# Mutating a minibinder against a DUF1885 family protein

The target is a DUF1885 family protein from Thermoactinomycetaceae, possibly a single domain of it: MKKSTYIRLVNGSTQPDISLDEVQSLLDLYVARMKKTGEQLDWDYASAAFPYEPIVREENGISYLTLTPTDPELYHGFWLGVGKEDDSTPFIQIVLPKSATHGDVGKANEYAKFLAKELKGQLSLFNQSVLHNEFKK

The starting binder is a 71-residue minibinder: SEARLLYEKYRKRFEEGIEDFTLEDLKEFVRQVEADWRSYSPSEKVRFINLISEMVYYLAFEREERRLLAQ

Co-folded model of the target and the binder:
């Protein structure tokens, strides 16, 4: 079954709006940070961290970012989009198609947590629970 | 299987000792995974990649932040 998770920009978030270009820039930051840490492992972890070729597509006037798998035996891919809910709450949406592998689910969760942390956004998990991404005691 | 046992060992070590989990722990895990990599099924490979990703993410983004908040 297809599932979506959302990162919503709320009061306290780092910015009031989000574009698809900014989502791609944040994912580039994720890859750069993971690559830097992975170099200490004597393993090319950057490729394992982001096993996708991102491609911007447009359908019916709506742009979205497809993550096309570079290793289709392990990953089948998924999508990210941006939008606004109701009157003006901006969000990032991550969509896992029915064909998603366990690998895709893991990557989607990891990117969702990263995006929510960087934006100080409100993360709704695939079961639609709200997850606050700030450290609390 | 050997893959399942290795995965479960390091999942437990990571989850139960996250504040004590180090880069050296991760290096050892990766070394053991690489030793039998060619014999793992796609599902097993994905499980290892994802666990390594969680560990790398923790070391890259969360460990220092958690340490500062614990002070």
């Amino acid at each position: 079954m297809k599932k979506s998770t959302y990162i919503r920009l709320v009061n306290g978030s780092t910015q009031p709006d989000i574009s698809l270009d900014e989502v791609q820039s944040l994912l580039d930051l994720y890859v750069a940070r993971m690559k830097k840490t992975g170099e200490q492992l004597d393993w090319d972890y950057a490729s394992a961290a982001f096993p996708y070729e991102p491609i911007v597509r447009e359908e019916n006037g709506i742009s979205y970012l497809t993550l096309t798998p570079t290793d289709p035996e392990l990953y089948h891919g998924f999508w990210l989009g941006v939008g606004k809910e109701d009157d003006s709450t901006p969000f990032i949406q991550i969509v896992l198609p029915k064909s998603a592998t366990h690998g895709d689910v893991g990557k989607a969760n990891e990117y969702a947590k990263f995006l929510a942390k960087e934006l100080k956004g409100q993360l709704s998990l695939f079961n639609q629970s709200v997850l606050h991404n700030e450290f609390k005691k | 299987s050997e893959a399942r046992l290795l995965y479960e060992k390091y999942r437990k070590r990571f989850e139960e000792g996250i504040e004590d989990f180090t880069l050296e722990d991760l290096k050892e895990f990766v070394r053991q995974v690489e030793a039998d990599w060619r014999s793992y099924s796609p599902s097993e490979k994905v499980r290892f990649i994802n666990l390594i990703s969680e560990m790398v993410y923790y070391l890259a983004f969360e460990r220092e932040e958690r340490r500062l908040l614990a002070q």

The binder meets the target mainly through its second and third helices. From helix 2, L23, L26, K27 and V30 cover target Q40, L41 and W43. Helix 3 runs from target E73 and L74, reached by P42 and V46, to target M34, T37, W43 and Y45, covered by I52 and V56. Binder S53 hydrogen bonds to target Y45 and K107. Further along, binder Y57 and F61 lie against target F114, and E65 forms a salt bridge with target K117.

All structures and effects here come from comparing computed models of the complex, and none is measured. Each mutant is made from and compared with the parent, the best design up to that point. Mutations always refer to the binder.

## 1. V30Y/E34W

V30Y/E34W is predicted to be neutral. Both positions are in helix 2. Y30 rests on target W43 as valine did, while W34 loses even the glancing contact that glutamate had with target D42 and W43. Elsewhere, binder Y57 picks up target E110, and binder S53 loses its hydrogen bond to target K107. The two larger rings reach no new target residue, and the starting design remains the parent.

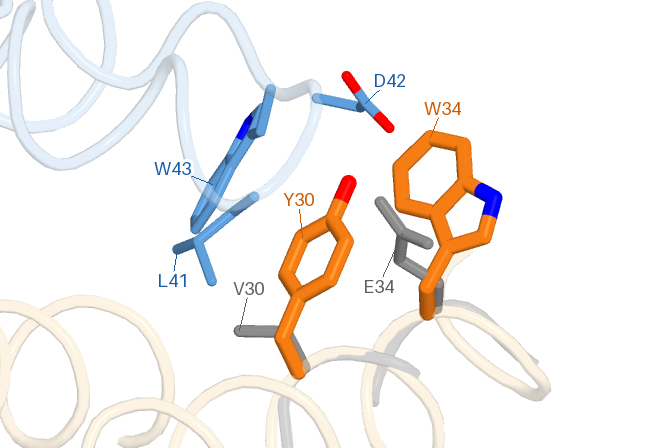
V30Y/E34W near target L41, D42 and W43, with old side chains gray, new ones orange and target residues blue. Here and below, any dashes link polar atoms that lie close in one sampled model; a bond that most other predictions lack is treated as absent in the text.

## 2. E34L/S53Y

The E34L/S53Y mutant is predicted to bind much more tightly. L34 settles against target W43, which glutamate only grazed, and a hydrophobic side chain is a natural partner for an indole ring. In helix 3, Y53 gives up serine's hydrogen bonds to target Y45 and K107 and lies against target E110.

Binder V46, Y57 and F61 lose contact with target H102, F114 and R33, respectively. Better burial of nonpolar surface may outweigh these losses, but the gain cannot be divided between the two mutations. This mutant becomes the parent.

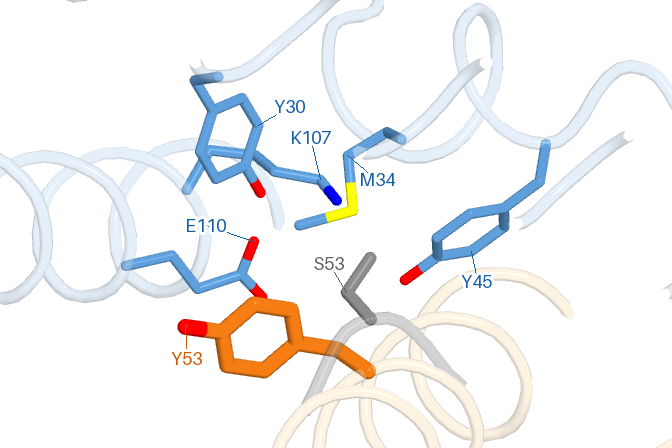
S53Y with target Y30, M34, Y45, K107 and E110.

## 3. P42R

Predicted binding is much weaker with P42R. The proline, at the start of helix 3, sits against target E73. Arginine contacts target L74 and forms no salt bridge with E73, despite their opposite charges. Binder Y53 gains hydrogen bonds to target Y45 and E110, each involving backbone, but these do not compensate. Proline suits the first turn of a helix, and its compact ring probably fits this target loop better than a long, flexible chain. P42 stays.

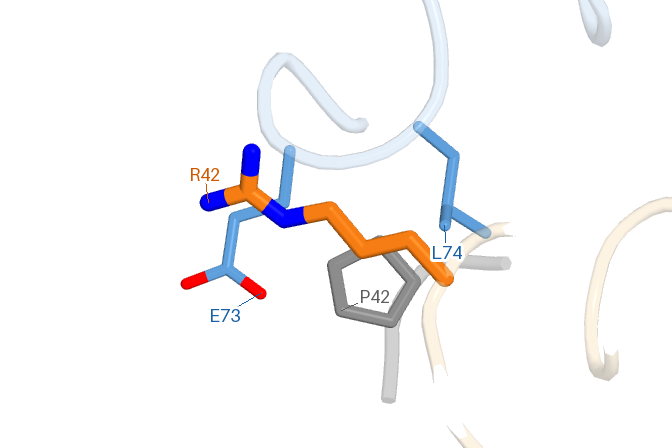
P42R beside target E73 and L74.

## 4. E64D/E65G

By the model, E64D/E65G is more likely to bind. Both positions are in the loop after helix 3, and neither holds a steady target contact in the parent or the mutant. The only contact change is that binder L23 leaves target Q40, which does not explain the gain. Aspartate and glycine both favor turns and might help the tail adopt a suitable shape. Both mutations are carried forward.

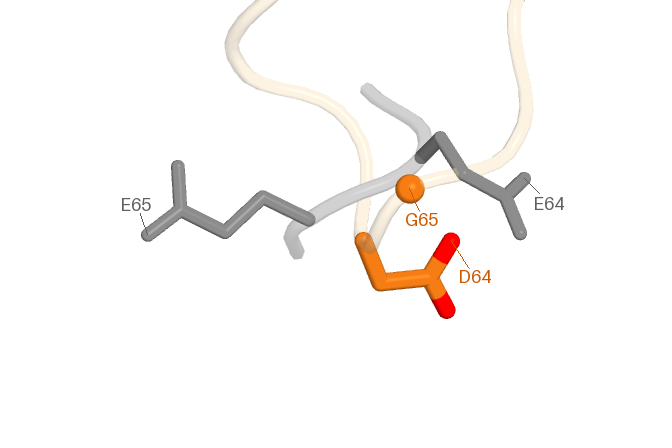
E64D/E65G, with no target residue close enough to be drawn.

## 5. K27Q/V46P

K27Q/V46P is predicted to be deleterious. In helix 2, Q27 hydrogen bonds to the backbone of target Q40, where lysine only brushed Q40 and L41. In helix 3, P46 keeps valine's contacts with target L74 and G103. Binder S43 and N50 gain hydrogen bonds to target H102 and E110, and V56 reaches target M34, but binder P42 loses target L74.

Proline lacks the amide hydrogen that a helix needs beyond its first turn, so strain at position 46 is a plausible cause, though it is not tested alone. The pair is dropped.

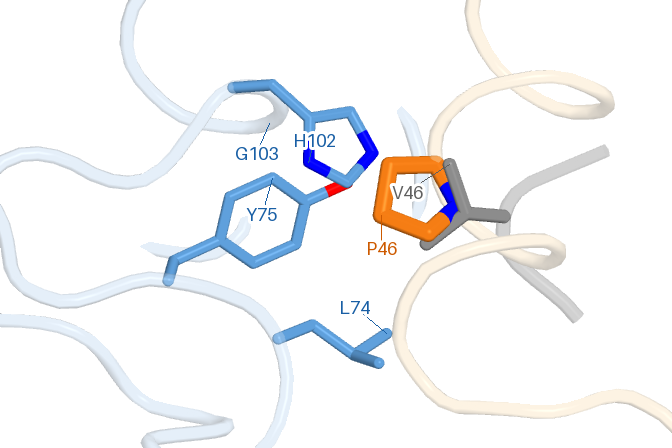
V46P with target L74, Y75, H102 and G103.

## 6. L69E

With L69E, the binder is predicted to bind more weakly. Leucine, in the C-terminal tail, lies against target Q40, whereas glutamate lies against target K36 without a salt bridge. Trading nonpolar packing for an unpaired charge probably accounts for the loss. The parent keeps L69.

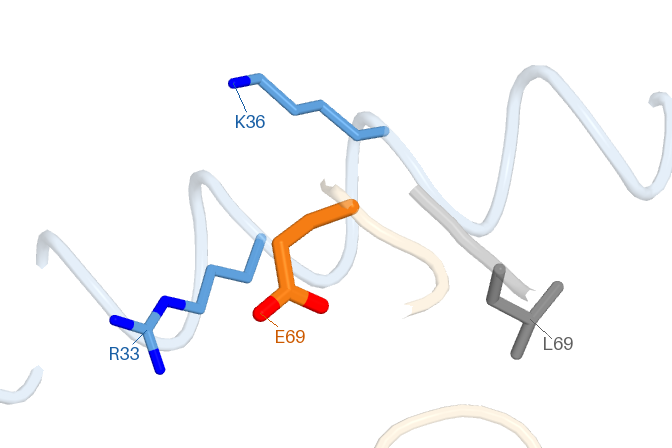
L69E near target R33 and K36, with the old binder laid onto the new pose.

## 7. A70G

A70G leaves predicted binding about the same. In the tail, the backbone of A70 hydrogen bonds to target Q40, while glycine makes only a faint contact with target K36. Neither that bond nor the methyl group seems essential. The parent is unchanged.

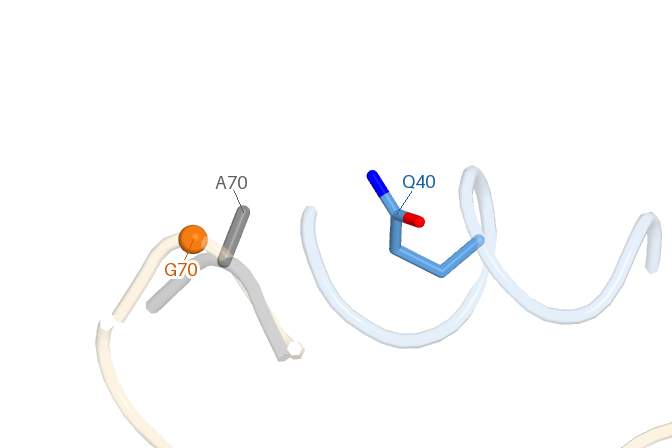
A70G next to target Q40.

## 8. I49V/Y53M

The model finds I49V/Y53M far less likely to bind. Both residues are in helix 3. I49 packs against target A48, but the shorter valine only skims target A48, Y75 and K107. M53 keeps the contact with target E110 and adds target A48 and A49.

The binder also shifts on the target. Its L23, K27 and V56 gain target Q40, L41 and M34, respectively, while its P42 loses target L74. Changing two side chains on the same helical face may unseat the helix, but neither can be blamed alone. Both are discarded.

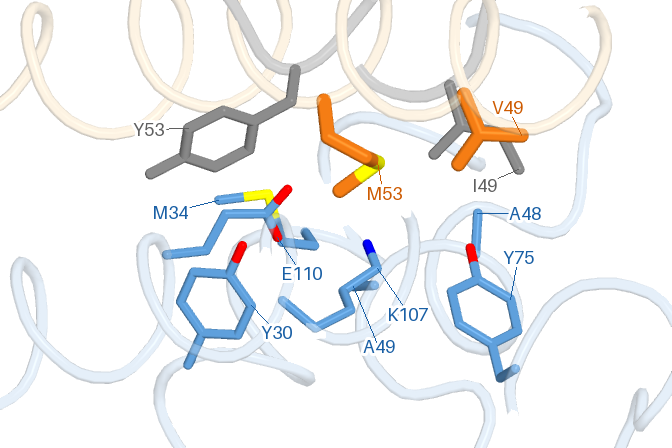
I49V/Y53M among target Y30, M34, A48, A49, Y75, K107 and E110.

## 9. Y53W

Y53W is predicted to bind about as tightly as the parent. Tryptophan preserves the packing against target E110 and adds a hydrogen bond to target Y30, while binder V56 gains target M34. There appears to be room for a larger ring, with no clear reward for it. Y53 is retained.

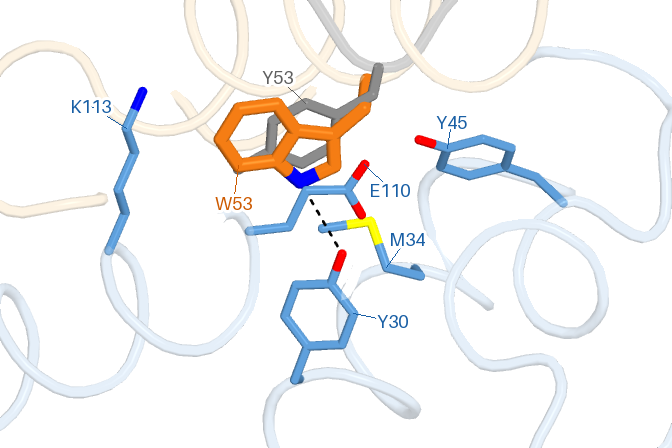
Y53W with target Y30, M34, Y45, E110 and K113.

## 10. V56H/A70W

Predicted binding weakens with V56H/A70W. In helix 3, V56 covers target T37 and Y45. Histidine contacts target M34 and T37 and hydrogen bonds to T37, but leaves Y45. In the tail, W70 replaces alanine's backbone bond to target Q40 with packing on target R33 and M34 and hydrogen bonds to T37 and the R33 backbone.

The extra bonds may not repay the cost of putting a polar ring in valine's place, or the two bulky residues may compete for room around target M34 and T37. Neither is kept.

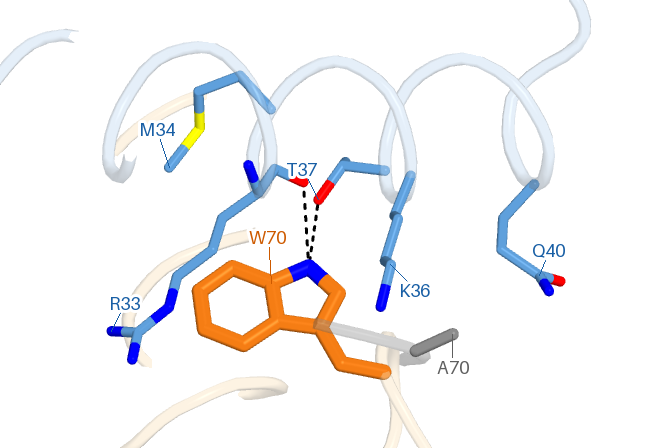
A70W with target R33, M34, K36, T37 and Q40.

## 11. F61R

F61R is predicted to be beneficial. In the parent, this loop phenylalanine has only a marginal contact with target K117, and arginine has no steady contact at all. The benefit is probably indirect: a charged side chain suits solvent better than an unburied ring, and the backbone of binder A70 gains a hydrogen bond to target T37. The mutant becomes the parent.

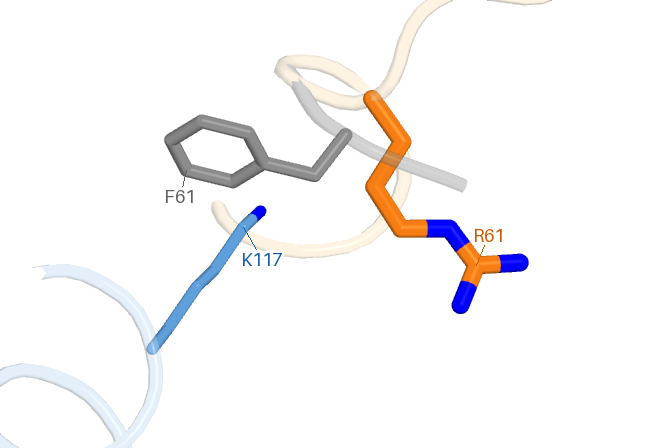
F61R near target K117.

## 12. Y53D

Predicted binding hardly changes with Y53D. Aspartate still contacts target E110, and adds a hydrogen bond to target Y45 and a salt bridge with target K107. Binder I49 and Y57 gain target W43 and K113, while binder P42 and L69 lose target E73 and Q40. Well-matched polar contacts seem able to stand in for aromatic packing at this position. The parent keeps Y53.

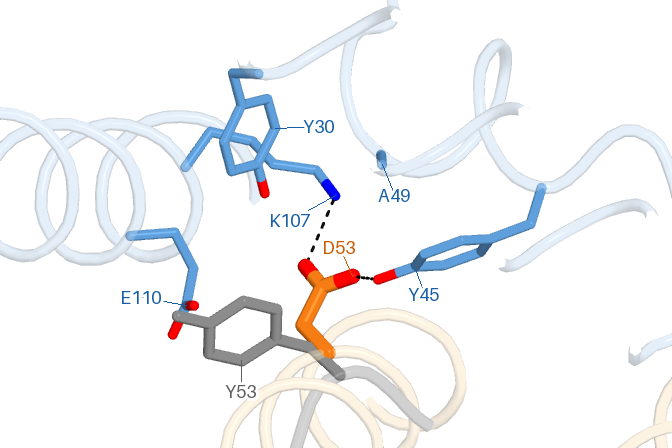
Y53D with target Y30, Y45, A49, K107 and E110.

## 13. I49F

The I49F mutant is predicted to bind more weakly. In the current parent, I49 only lightly touches target A48, L74, Y75 and K107. Phenylalanine packs against target W43, A48 and L74, but binder A70 loses its backbone bond to target T37. The rigid ring may be too bulky for this space despite its added contacts, and it is not adopted.

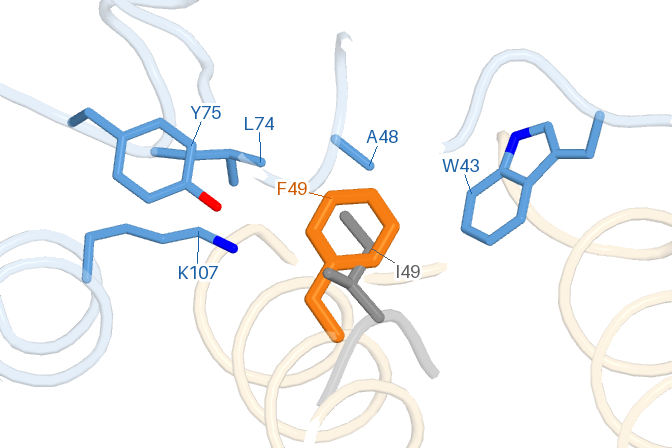
I49F among target W43, A48, L74, Y75 and K107.

## 14. I49L

I49L is neutral in the prediction. Leucine exchanges isoleucine's loose contacts for packing against target W43. Phenylalanine reaches W43 too, so the difference between them probably lies in size and shape, with an aliphatic chain of isoleucine's volume being easier to fit. I49 stays.

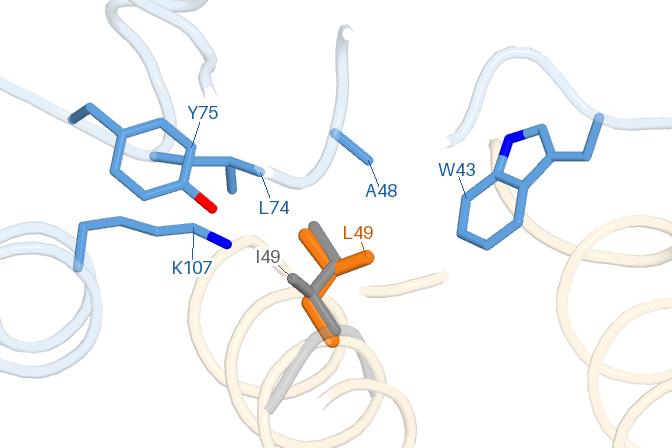
I49L among target W43, A48, L74, Y75 and K107.

## 15. K27H

By the model, K27H is about as likely to bind as the parent. Where lysine grazes target Q40 and L41, histidine rests on L41 and hydrogen bonds to target D42. A bond at the edge of the interface competes with water, which may be why it adds little. K27 is kept.

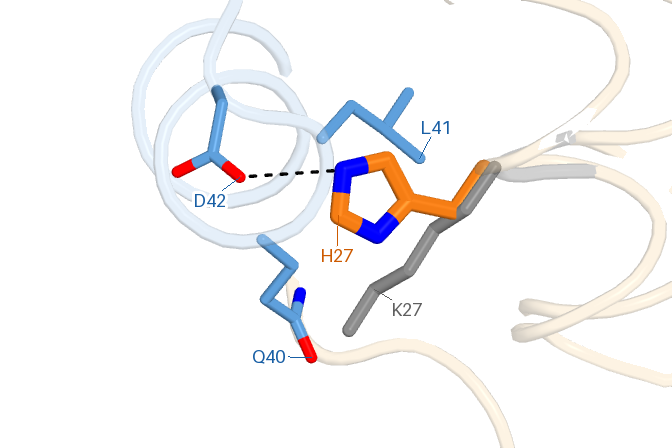
K27H beside target Q40, L41 and D42.

## 16. N50Q

N50Q has no clear effect on predicted binding. In helix 3, asparagine just reaches target E110, and the longer glutamine makes equally tenuous contacts with target H102, G103 and G106. Binder I49 closes on target A48. Neither amide appears to anchor the helix, and the parent stands.

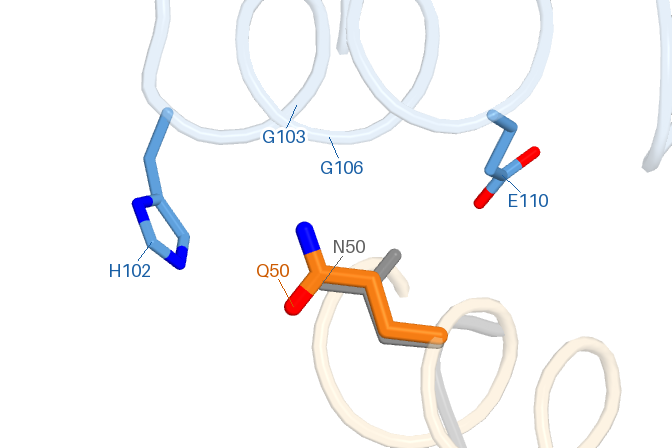
N50Q with target H102, G103, G106 and E110.

## 17. M55I/R66Y

M55I/R66Y is predicted to be strongly deleterious. Neither M55, in helix 3, nor R66, in the following loop, steadily contacts the target in the parent. The mutant cannot be placed on the target with confidence, so its contacts offer no explanation. A β-branched isoleucine could disturb the binder's own helix packing, or tyrosine could redirect the tail, but both ideas are speculative. The pair is dropped.

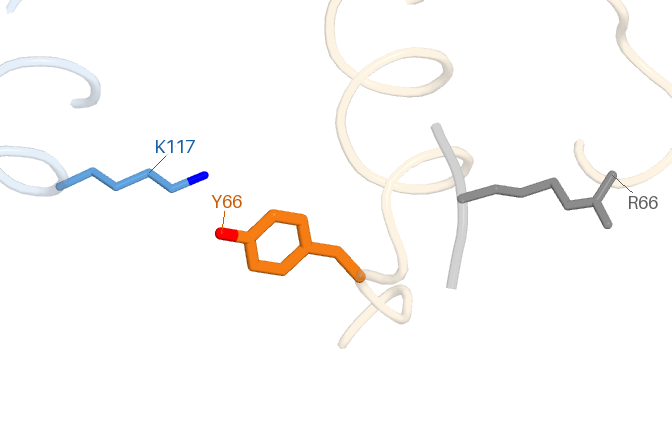
R66Y near target K117, with the mutant laid onto the parent's pose.

## 18. Q71N

The Q71N mutant is predicted to bind about as well as the parent. At the C-terminus, asparagine lies against target R33 and hydrogen bonds to target T37, just as glutamine does. Binder A70 loses its backbone bond to T37 at little apparent cost. Either amide seems to serve, and Q71 remains.

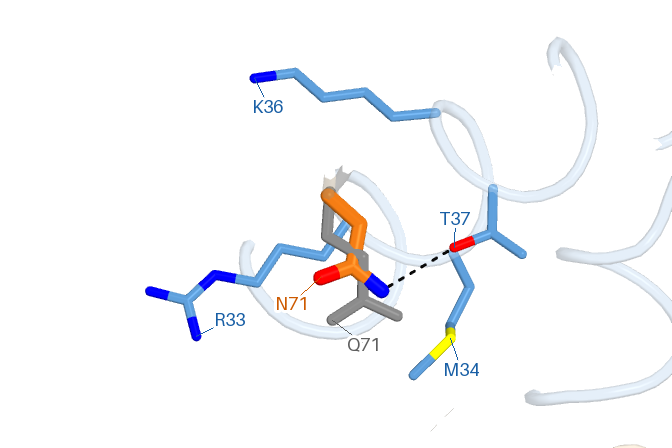
Q71N with target R33, M34, K36 and T37.

## The final design

The best design is mutant 11, which carries E34L/S53Y/F61R/E64D/E65G: SEARLLYEKYRKRFEEGIEDFTLEDLKEFVRQVLADWRSYSPSEKVRFINLIYEMVYYLARERDGRRLLAQ

It is predicted to bind much more tightly than the starting design, and its interface is modelled with confidence.

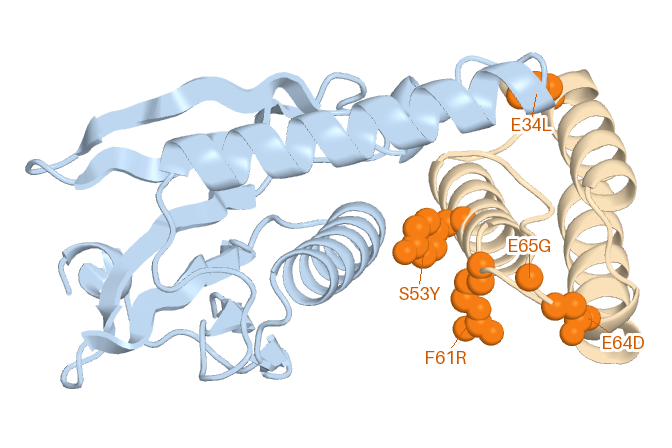
The final complex, with the target pale blue, the binder pale orange and side chains that differ from the start as orange spheres.

## What the target wants from a binder

The predictions favor nonpolar cover for target L41, W43 and Y45. Binder L26 lies on L41, binder V30, L34 and I52 surround W43, and binder I52 and V56 cover Y45. At the start of helix 3, P42, K45 and V46 meet target L74, with proline strongly preferred to arginine at 42.

Binder position 53, facing target E110, accepts tyrosine, tryptophan or an aspartate that pairs with target K107. Position 49 does best with isoleucine or leucine. In the tail, the models favor leucine at 69 against target T37 and Q40, and tolerate alanine or glycine at 70 and either amide at 71. The loop leading there does better with R61 and the D64/G65 pair, although none steadily contacts the target.

The changes to avoid, by these predictions, are P42R, I49F and L69E, along with the pairs K27Q/V46P, I49V/Y53M, V56H/A70W and M55I/R66Y, whose members cannot be blamed separately. Added hydrogen bonds alone are a poor guide here, since several mutants gain them while predicted binding stays level or weakens.